The binder covers a broad face of a DUF72 domain-containing protein from Lichenicola cladoniae, shown here as what may be a single domain. Exposed strand edges run through the middle of this surface, flanked by helices and loops, and hydrophobic patches lie beside basic side chains.

Target sequence: MNDRTSARGMIGLPRIGVAGWSLRRDLADRFGTGASQLARYATRFNCVEINSSFYQLHRPATYARWAEAVPDTFRFAVKMPRSITHSEAADAVLRGTRFARVAADPAPVPVAADTGGWDGLSYHRLHGNPRMYYSGYGAERLERLATRLCPASDCWIIFDNTALGEAIPDALWLSGRLSK

The starting design is a 94-residue minibinder: MSRALRALLREPDAPAVAVEAVLEPRDPSIAPLFEALYGDAEGRRDDDGDYVIRLEFSLAFPPKDAIADFIARLQDRLRDEDRDRDRDRDRDRD

Predicted starting complex, target first:
């Protein structure tokens, strides 16, 4: 449980994933075998943002079934429906909470390009640029974006440029780049 | 954010919360959380003179096994909130 060698091997490496786990067909061969798309996704990525609950959360059994399909080291982020995230009490939200600001690209305001808030989590969402949700980043832009990654103890990088399937190639490239 | 979600997020083993600002018409109910996370950052005026920052929340779970229990407990508390509102609601007008 206190294996510093295993923790050392993982210290400083971000988690890289995509919003959802639909595999682009021309890249499916880059993933291992599995009983489900999620199991195959997990052969190459170590996190995912669950983005399918627009109107309401899935049943707990659904999340349990998804958890069973991936290794124990795999991590999920669950996007909350708007109906339950409406904020009312500023004091309660500001105190005693572990709220980290997402570093977004593109950013709606300049400060939103950088992580902030609680420093125990760094969470980056890359939506695609110049066409939000559509554009692939490519190696040159991903190299530049990598200089802005926060070395917090828990760092997540989620590609949300899924509309034309560009998120998977970008995530695979970055994962390969950082593992070297 | 609902009282149920806030209560669960205060527990020591709760997931961390990633909060993202998205441009939409302004909702003043989120202003305190925005100020805490972004400070006094000024947004650009849009063609309508202002933009509204909507907040999106993603819960980053530490172990994969924690999700189902957390979601079940959240849904139980949300049902309790609905029952409390139903008790307080006047169903008939005199």
């Amino acid at each position: 449980m206190n294996d510093r060698t295993s923790a050392r091997g993982m210290i400083g490496l971000p988690r890289i994933g995509v919003a959802g786990w639909s595999l682009r067909r021309d890249l499916a061969d880059r993933f291992g075998t599995g009983a489900s798309q999620l199991a195959r996704y997990a052969t190459r990525f170590n996190c995912v943002e669950i983005n399918s609950s627009f109107y309401q959360l899935h049943r707990p059994a659904t999340y349990a079934r998804w958890a069973e399909a991936v290794p124990d080291t795999f991590r999920f982020a669950v996007k909350m429906p708007r109906s339950i995230t409406h904020s009312e009490a500023a004091d309660a939200v500001l105190r005693g909470t572990r709220f980290a600001r997402v570093a977004a690209d593109p950013a709606p305001v300049p400060v939103a390009a950088d992580t902030g808030g609680w420093d125990g989590l760094s969470y980056h969402r890359l939506h695609g640029n110049p066409r939000m949700y559509y554009s692939g980043y490519g190696a040159e832009r991903l190299e530049r974006l990598a200089t802005r990654l926060c070395p917090a103890s828990d760092c997540w990088i989620i590609f949300d440029n899924t509309a034309l399937g560009e998120a998977i190639p970008d995530a695979l490239w970055l994962s390969g780049r950082l593992s070297k | 954010m609902s009282r149920a979600l806030r209560a669960l997020l205060r527990e020591p083993d709760a997931p961390a919360v990633a909060v993202e600002a998205v441009l939409e018409p302004r909702d003043p109910s989120i202003a305190p959380l925005f100020e805490a996370l972004y400070g006094d950052a000024e947004g650009r005026r849009d063609d309508d003179g202002d933009y509204v920052i909507r907040l999106e929340f993603s819960l980053a779970f530490p172990p994969k096994d924690a999700i189902a229990d957390f979601i079940a407990r959240l849904q139980d508390r949300l049902r309790d909130e609905d029952r409390d509102r139903d008790r307080d609601r006047d169903r008939d007008r005199d």

All structures and binding outcomes here are computational estimates, and none has been measured. Each round alters the baseline, meaning the best design so far, and its substitutions are kept only if it comes out ahead.

The first round makes F57Y, and predicted binding is about the same. The binder's Phe57, in its second strand, makes a backbone hydrogen bond with target Met80 and rests against Thr85 and Phe99. Tyrosine does all of this too, so the site seems to accept the extra hydroxyl without rewarding it.

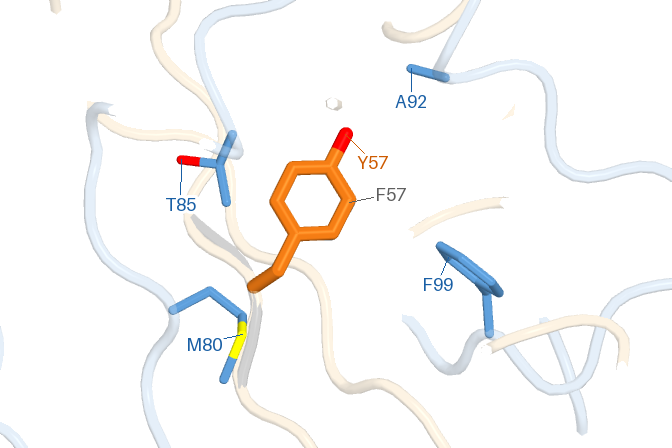
F57Y beside Met80, Thr85 and Phe99, with the old side chain in gray, the new one in orange and target residues in blue. These views use one predicted model apiece and draw its polar contacts as dashes; the text follows the consensus of the predictions, so the two can differ.

L5D comes out level in the prediction. Leu5, in the binder's first helix, only grazes target Ile84 and Thr85, and aspartate finds no lasting partner. The binder's Met1 and Ser2 also lose their hold on the target, which suggests that the N-terminus contributes little here.

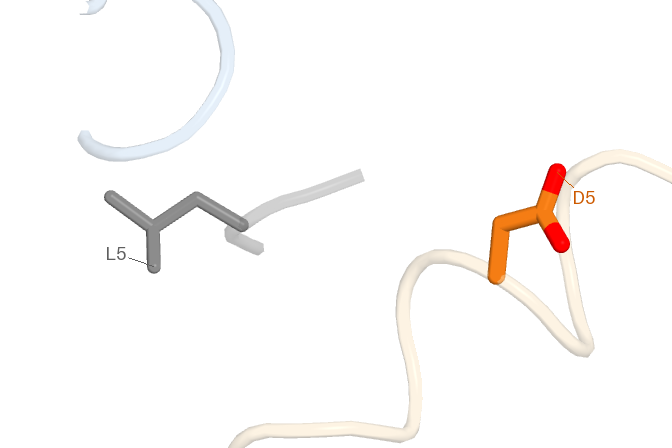
L5D, with the old binder laid onto the new pose and no target residue close enough to draw.

With E56D, predicted binding again holds steady. Glu56, on the binder's second strand, forms salt bridges with target Lys79 and Arg125. The shorter aspartate keeps Lys79 but no longer reaches Arg125, a link that appears dispensable.

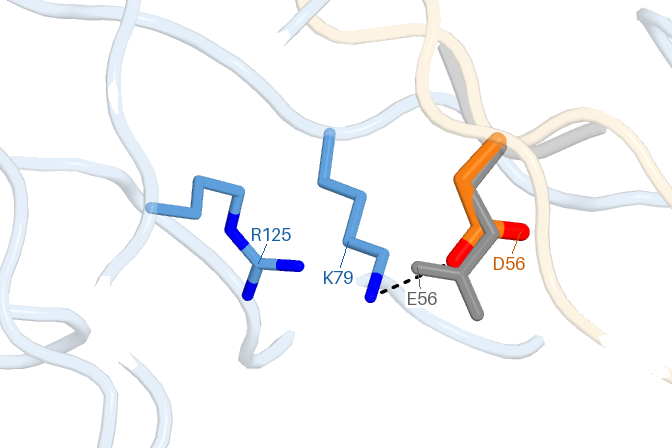
E56D with target Lys79 and Arg125.

A41F/R54Q/S58K/F61R makes predicted binding weaker. The binder's Ser58 donates a hydrogen bond to target Glu49, whereas lysine lies against Glu49 and Tyr123 and brings a positive charge close to Arg125. Binder Phe61 pairs its backbone with Phe76 and contacts Val78; arginine abandons both for Trp118 and a salt bridge with Asp154. Gln54 trades an unfavorable approach to target Arg82 for a hydrogen bond to His86, and Phe41 makes no lasting contact. Lost strand pairing and charge repulsion are plausible costs, though their effects cannot be separated.

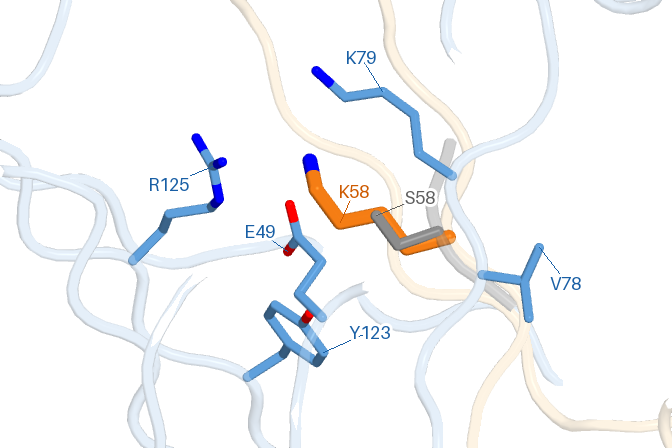
S58K among target Glu49, Lys79, Tyr123 and Arg125.

E20Q/F57P/S58P/P62S comes out behind in the prediction. On the binder's first strand, Gln20 still touches target Val102 but lacks glutamate's salt bridge to Arg125 and hydrogen bond to His127. Proline has no backbone NH to donate and fits poorly within strands: Pro57 loses the bond to Met80 and the contact with Phe99, and Pro58 cannot hydrogen-bond to Glu49. Ser62 still bonds to target Arg75. Disruption of the second strand is a likely cause, but Gln20 may share the blame.

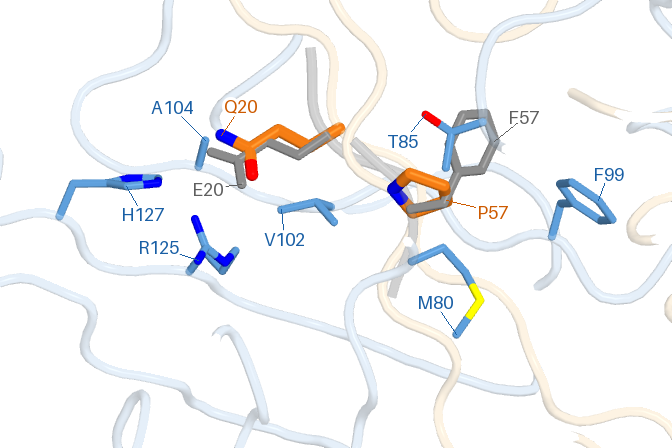
E20Q and F57P with target Met80, Thr85, Phe99, Arg125 and His127.

Predicted binding is essentially unchanged by A36V. In the binder's second helix, alanine skims target Leu94, and valine skims Val93 as well. The added bulk apparently buries too little surface to matter.

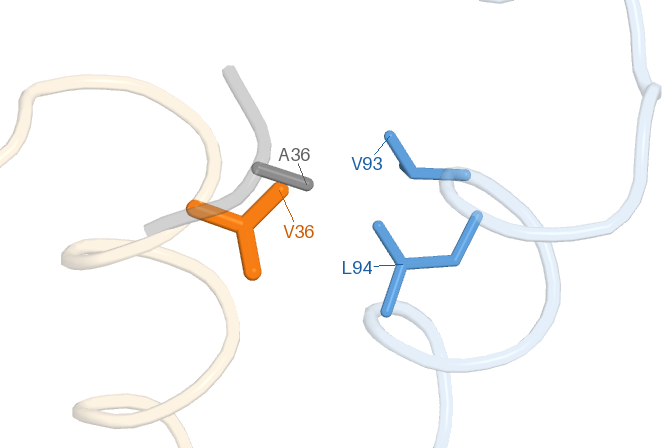
A36V near target Val93 and Leu94.

A68M also ties with the baseline in the prediction. Ala68, in the binder's third helix, sits against target Pro60 and Ala64, and methionine meets those same residues. There seems to be room for a longer side chain but nothing new for it to grip.

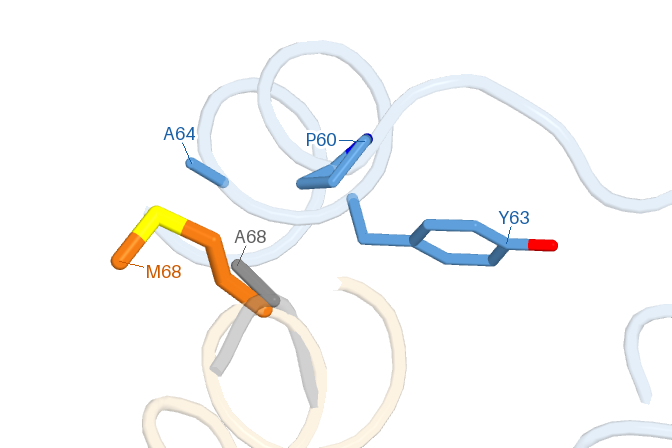
A68M with target Pro60, Tyr63 and Ala64.

R6A leaves predicted binding where it was. From the binder's first helix, Arg6 brushes target Glu88, Ala89, Ala92 and Val93, and alanine gives up even that. Although Glu88 is acidic, the arginine has no salt bridge with it to lose.

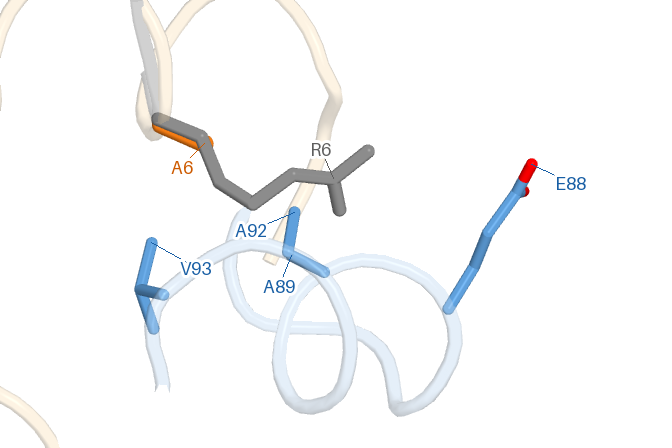
R6A near target Glu88, Ala89, Ala92 and Val93.

E56R makes no clear difference to predicted binding. Binder position 56 still lies against target Lys79, but its salt bridges give way to like charges near Lys79 and Arg125. The contacts do not explain this tolerance; perhaps these flexible side chains are well screened by water.

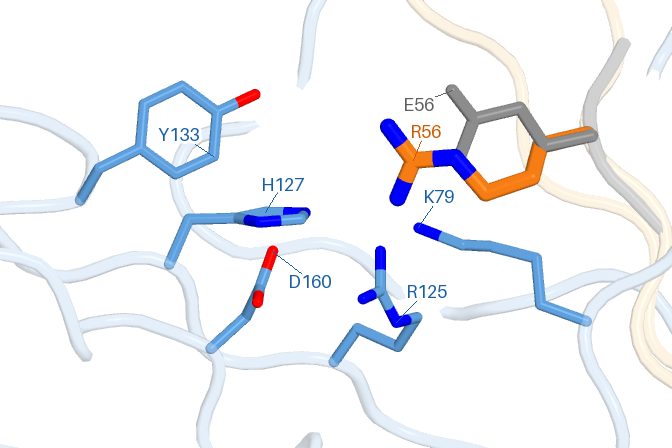
E56R with target Lys79, Arg125, His127, Tyr133 and Asp160.

After L37F/K64F/I71E/L74T, predicted binding is much weaker. Lys64 ties the binder's third helix to the target through hydrogen bonds to the backbone of Ala67 and Val70, a salt bridge with Asp72, and contact with Pro71 and Phe76. Phenylalanine retains only a contact with Ala67. Glu71 puts a charge where isoleucine met target Leu57 and Tyr63, keeping only the tyrosine, and Thr74 loses leucine's light touch on Leu57, Met80 and Ile84. In the second helix, Phe37 actually extends its contacts to target Ala100 and Arg101. The damage therefore probably lies along the third helix, though no single substitution is isolated.

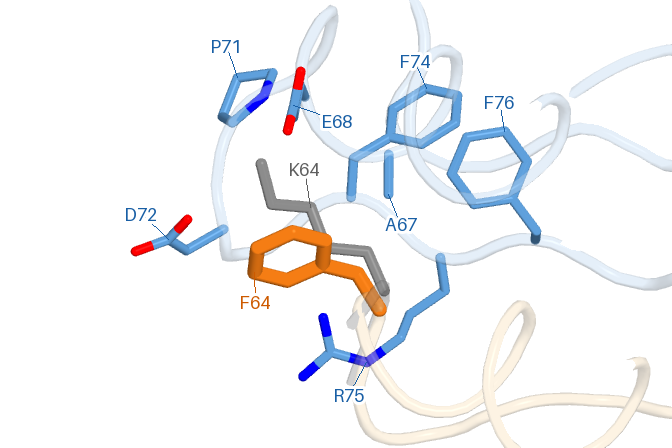
K64F with target Ala67, Pro71, Asp72 and Phe76.

S2W finishes even with the baseline in the prediction. The binder's Ser2 makes a backbone hydrogen bond with target Ile84. Tryptophan instead spreads over Ile84, Glu88, Ala89, Ala92 and Phe99 and bonds to the Glu88 backbone. Binder Met1 and Leu9 leave Phe99, however, so the gains may simply offset the losses.

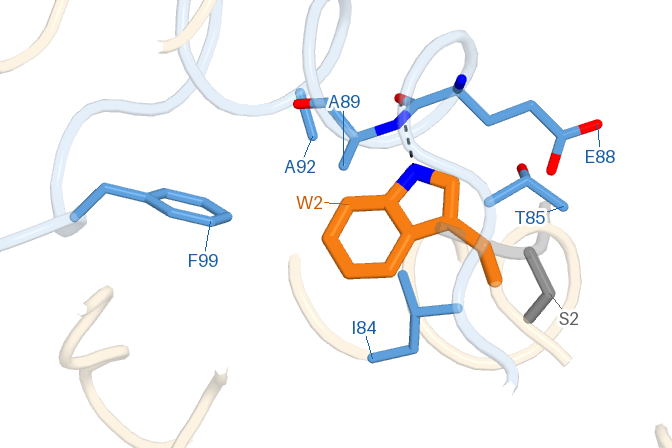
S2W among target Ile84, Glu88, Ala89, Ala92 and Phe99.

With R54D, predicted binding is stronger. Arg54, on the binder's second strand, presses against target Arg82, positive charge beside positive charge. Aspartate forms a salt bridge with Arg82 and a hydrogen bond to His86. Replacing repulsion with attraction is the likely reason for the gain, which comes despite binder Glu56 losing its bridge to Arg125. Gln54 also reached His86 earlier, but its companion substitutions obscured any benefit. R54D joins the baseline.

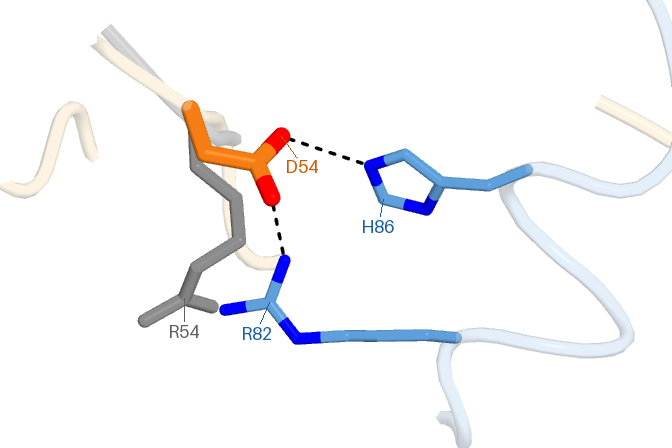
R54D with target Arg82 and His86.

D65R falls behind this new baseline in the prediction. Asp65, in the binder's third helix, lightly touches target Ala67, while arginine lightly touches Asp72. These contacts do not account for the decline, although a positive charge next to the binder's own Lys64 might be unfavorable.

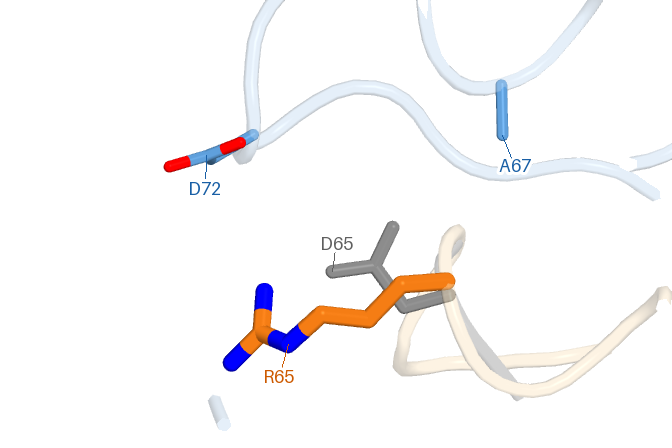
D65R near target Ala67 and Asp72.

E11V/A18P/E56R/D65S gives much weaker predicted binding. Pro18 keeps alanine's contact with target Tyr123 and adds Leu121, but it sits between binder Val17 and Val19, whose backbones pair with the target, and may distort that strand. Glu56, which in this baseline bridges to target Lys79 and Arg82, becomes an arginine close to the like-charged Arg82. That substitution was neutral alone, but before Asp54 was present. Val11 and Ser65 shed only faint contacts, with target Arg98 and Ala67 respectively. The proline is a reasonable suspect, though untested by itself.

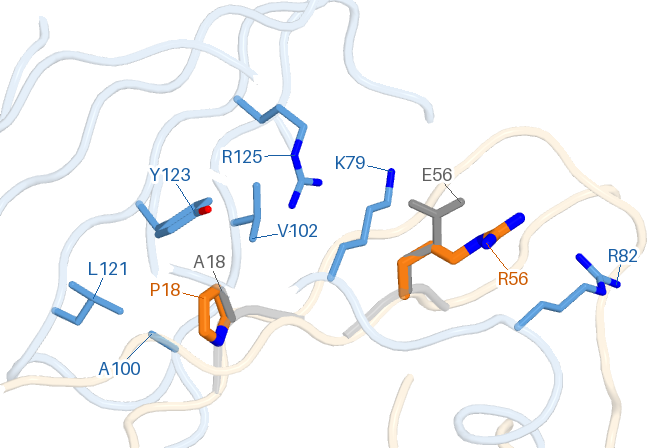
A18P and E56R with target Lys79, Arg82, Leu121 and Tyr123.

M1N/A18K/F61Y/K64S comes out far behind in the prediction. The variant cannot be placed reliably on the target, so only the former contacts can be described. Binder Met1 touched target Thr85 and Phe99, Ala18 lay against Tyr123, Phe61 engaged Phe76 and Val78, and Lys64 bonded to the region around Asp72. Serine is uncharged and too short to do the lysine's job, and a lysine at 18 might crowd Tyr123, but either explanation is conjecture.

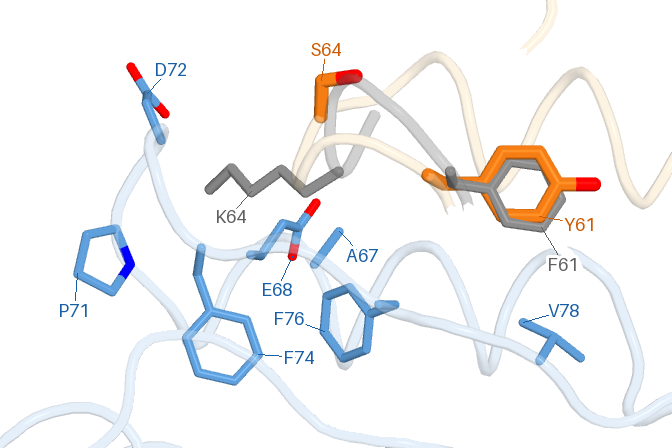
K64S and F61Y laid onto the earlier pose, with target Ala67, Asp72, Phe76 and Val78.

P32L leaves predicted binding much weaker. In the current baseline, Pro32 of the binder's second helix has no persistent target contact, and leucine makes none either. Farther away, binder Met1, Ser2 and Leu23 lose contacts with target Thr85, Ser87 and Pro108, while Tyr38 and Glu56 gain some. Local contacts offer no explanation; the proline may help set the shape of the binder itself.

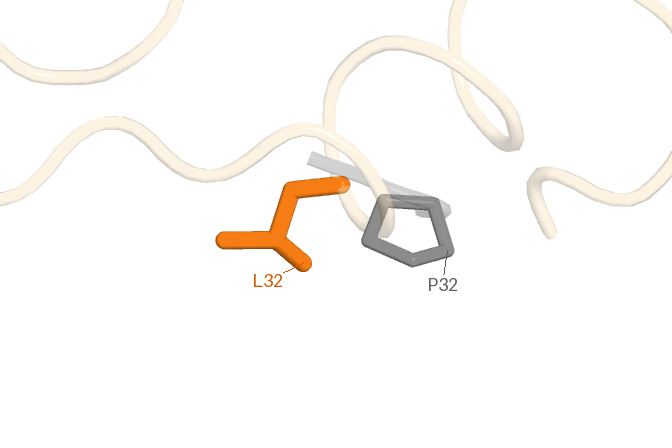
P32L, with the old binder laid onto the new pose and no target residue near enough to show.

D27S/I30L/G43D/R44A comes out ahead in the prediction. None of the original binder residues holds a steady target contact. Leu30, in the second helix, now rests on target His86, and Ser27 in the preceding loop grazes Arg82 and His86. In another loop, Asp43 and Ala44 brush target Val109, with Asp43 also near Pro110. Better packing around His86 may help, but the credit belongs to the set, and all four are kept.

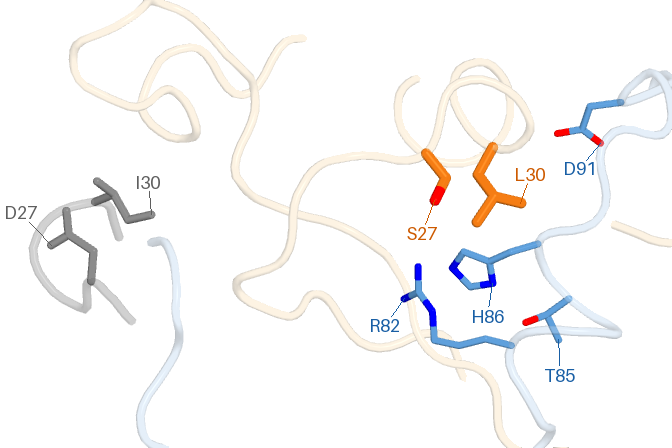
I30L and D27S, with the old binder laid onto the new pose, near target Arg82, Thr85, His86 and Asp91.

The best design overall carries D27S/I30L/G43D/R44A/R54D. Its modelled interface is confident, and its predicted binding is much stronger than that of the starting design.

Final sequence: MSRALRALLREPDAPAVAVEAVLEPRSPSLAPLFEALYGDAEDARDDDGDYVIDLEFSLAFPPKDAIADFIARLQDRLRDEDRDRDRDRDRDRD

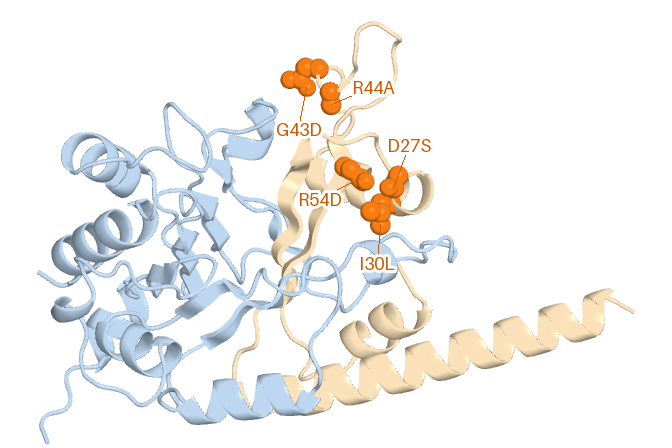
The final complex, with the target in pale blue, the binder in pale orange and side chains that differ from the start as orange spheres.

The predictions favor a binder that pairs its backbone with the target's strand edges: Val17 and Val19 along target Arg98 to Val102, and Phe57, Leu59 and Phe61 along Met80 to Phe76. Position 57 accepts phenylalanine or tyrosine against Thr85 and Phe99. The clearest single preference is for an acid at binder position 54, facing Arg82 and His86, with leucine at 30 a plausible partner. Evidence from combined substitutions also supports keeping Glu20 near target Arg125 and His127, a small hydrogen-bonding residue at 58 for Glu49, lysine at 64 for Asp72 and the nearby backbone, and a hydrophobic residue at 71 against Leu57 and Tyr63.

Binder positions 2, 5, 6, 36, 56 and 68 tolerate the single substitutions tried on the starting design. The predictions argue against prolines within the pairing strands, positive charge facing Arg82, arginine at 65, and leucine in place of Pro32, even though that proline makes no steady contact in the improved design.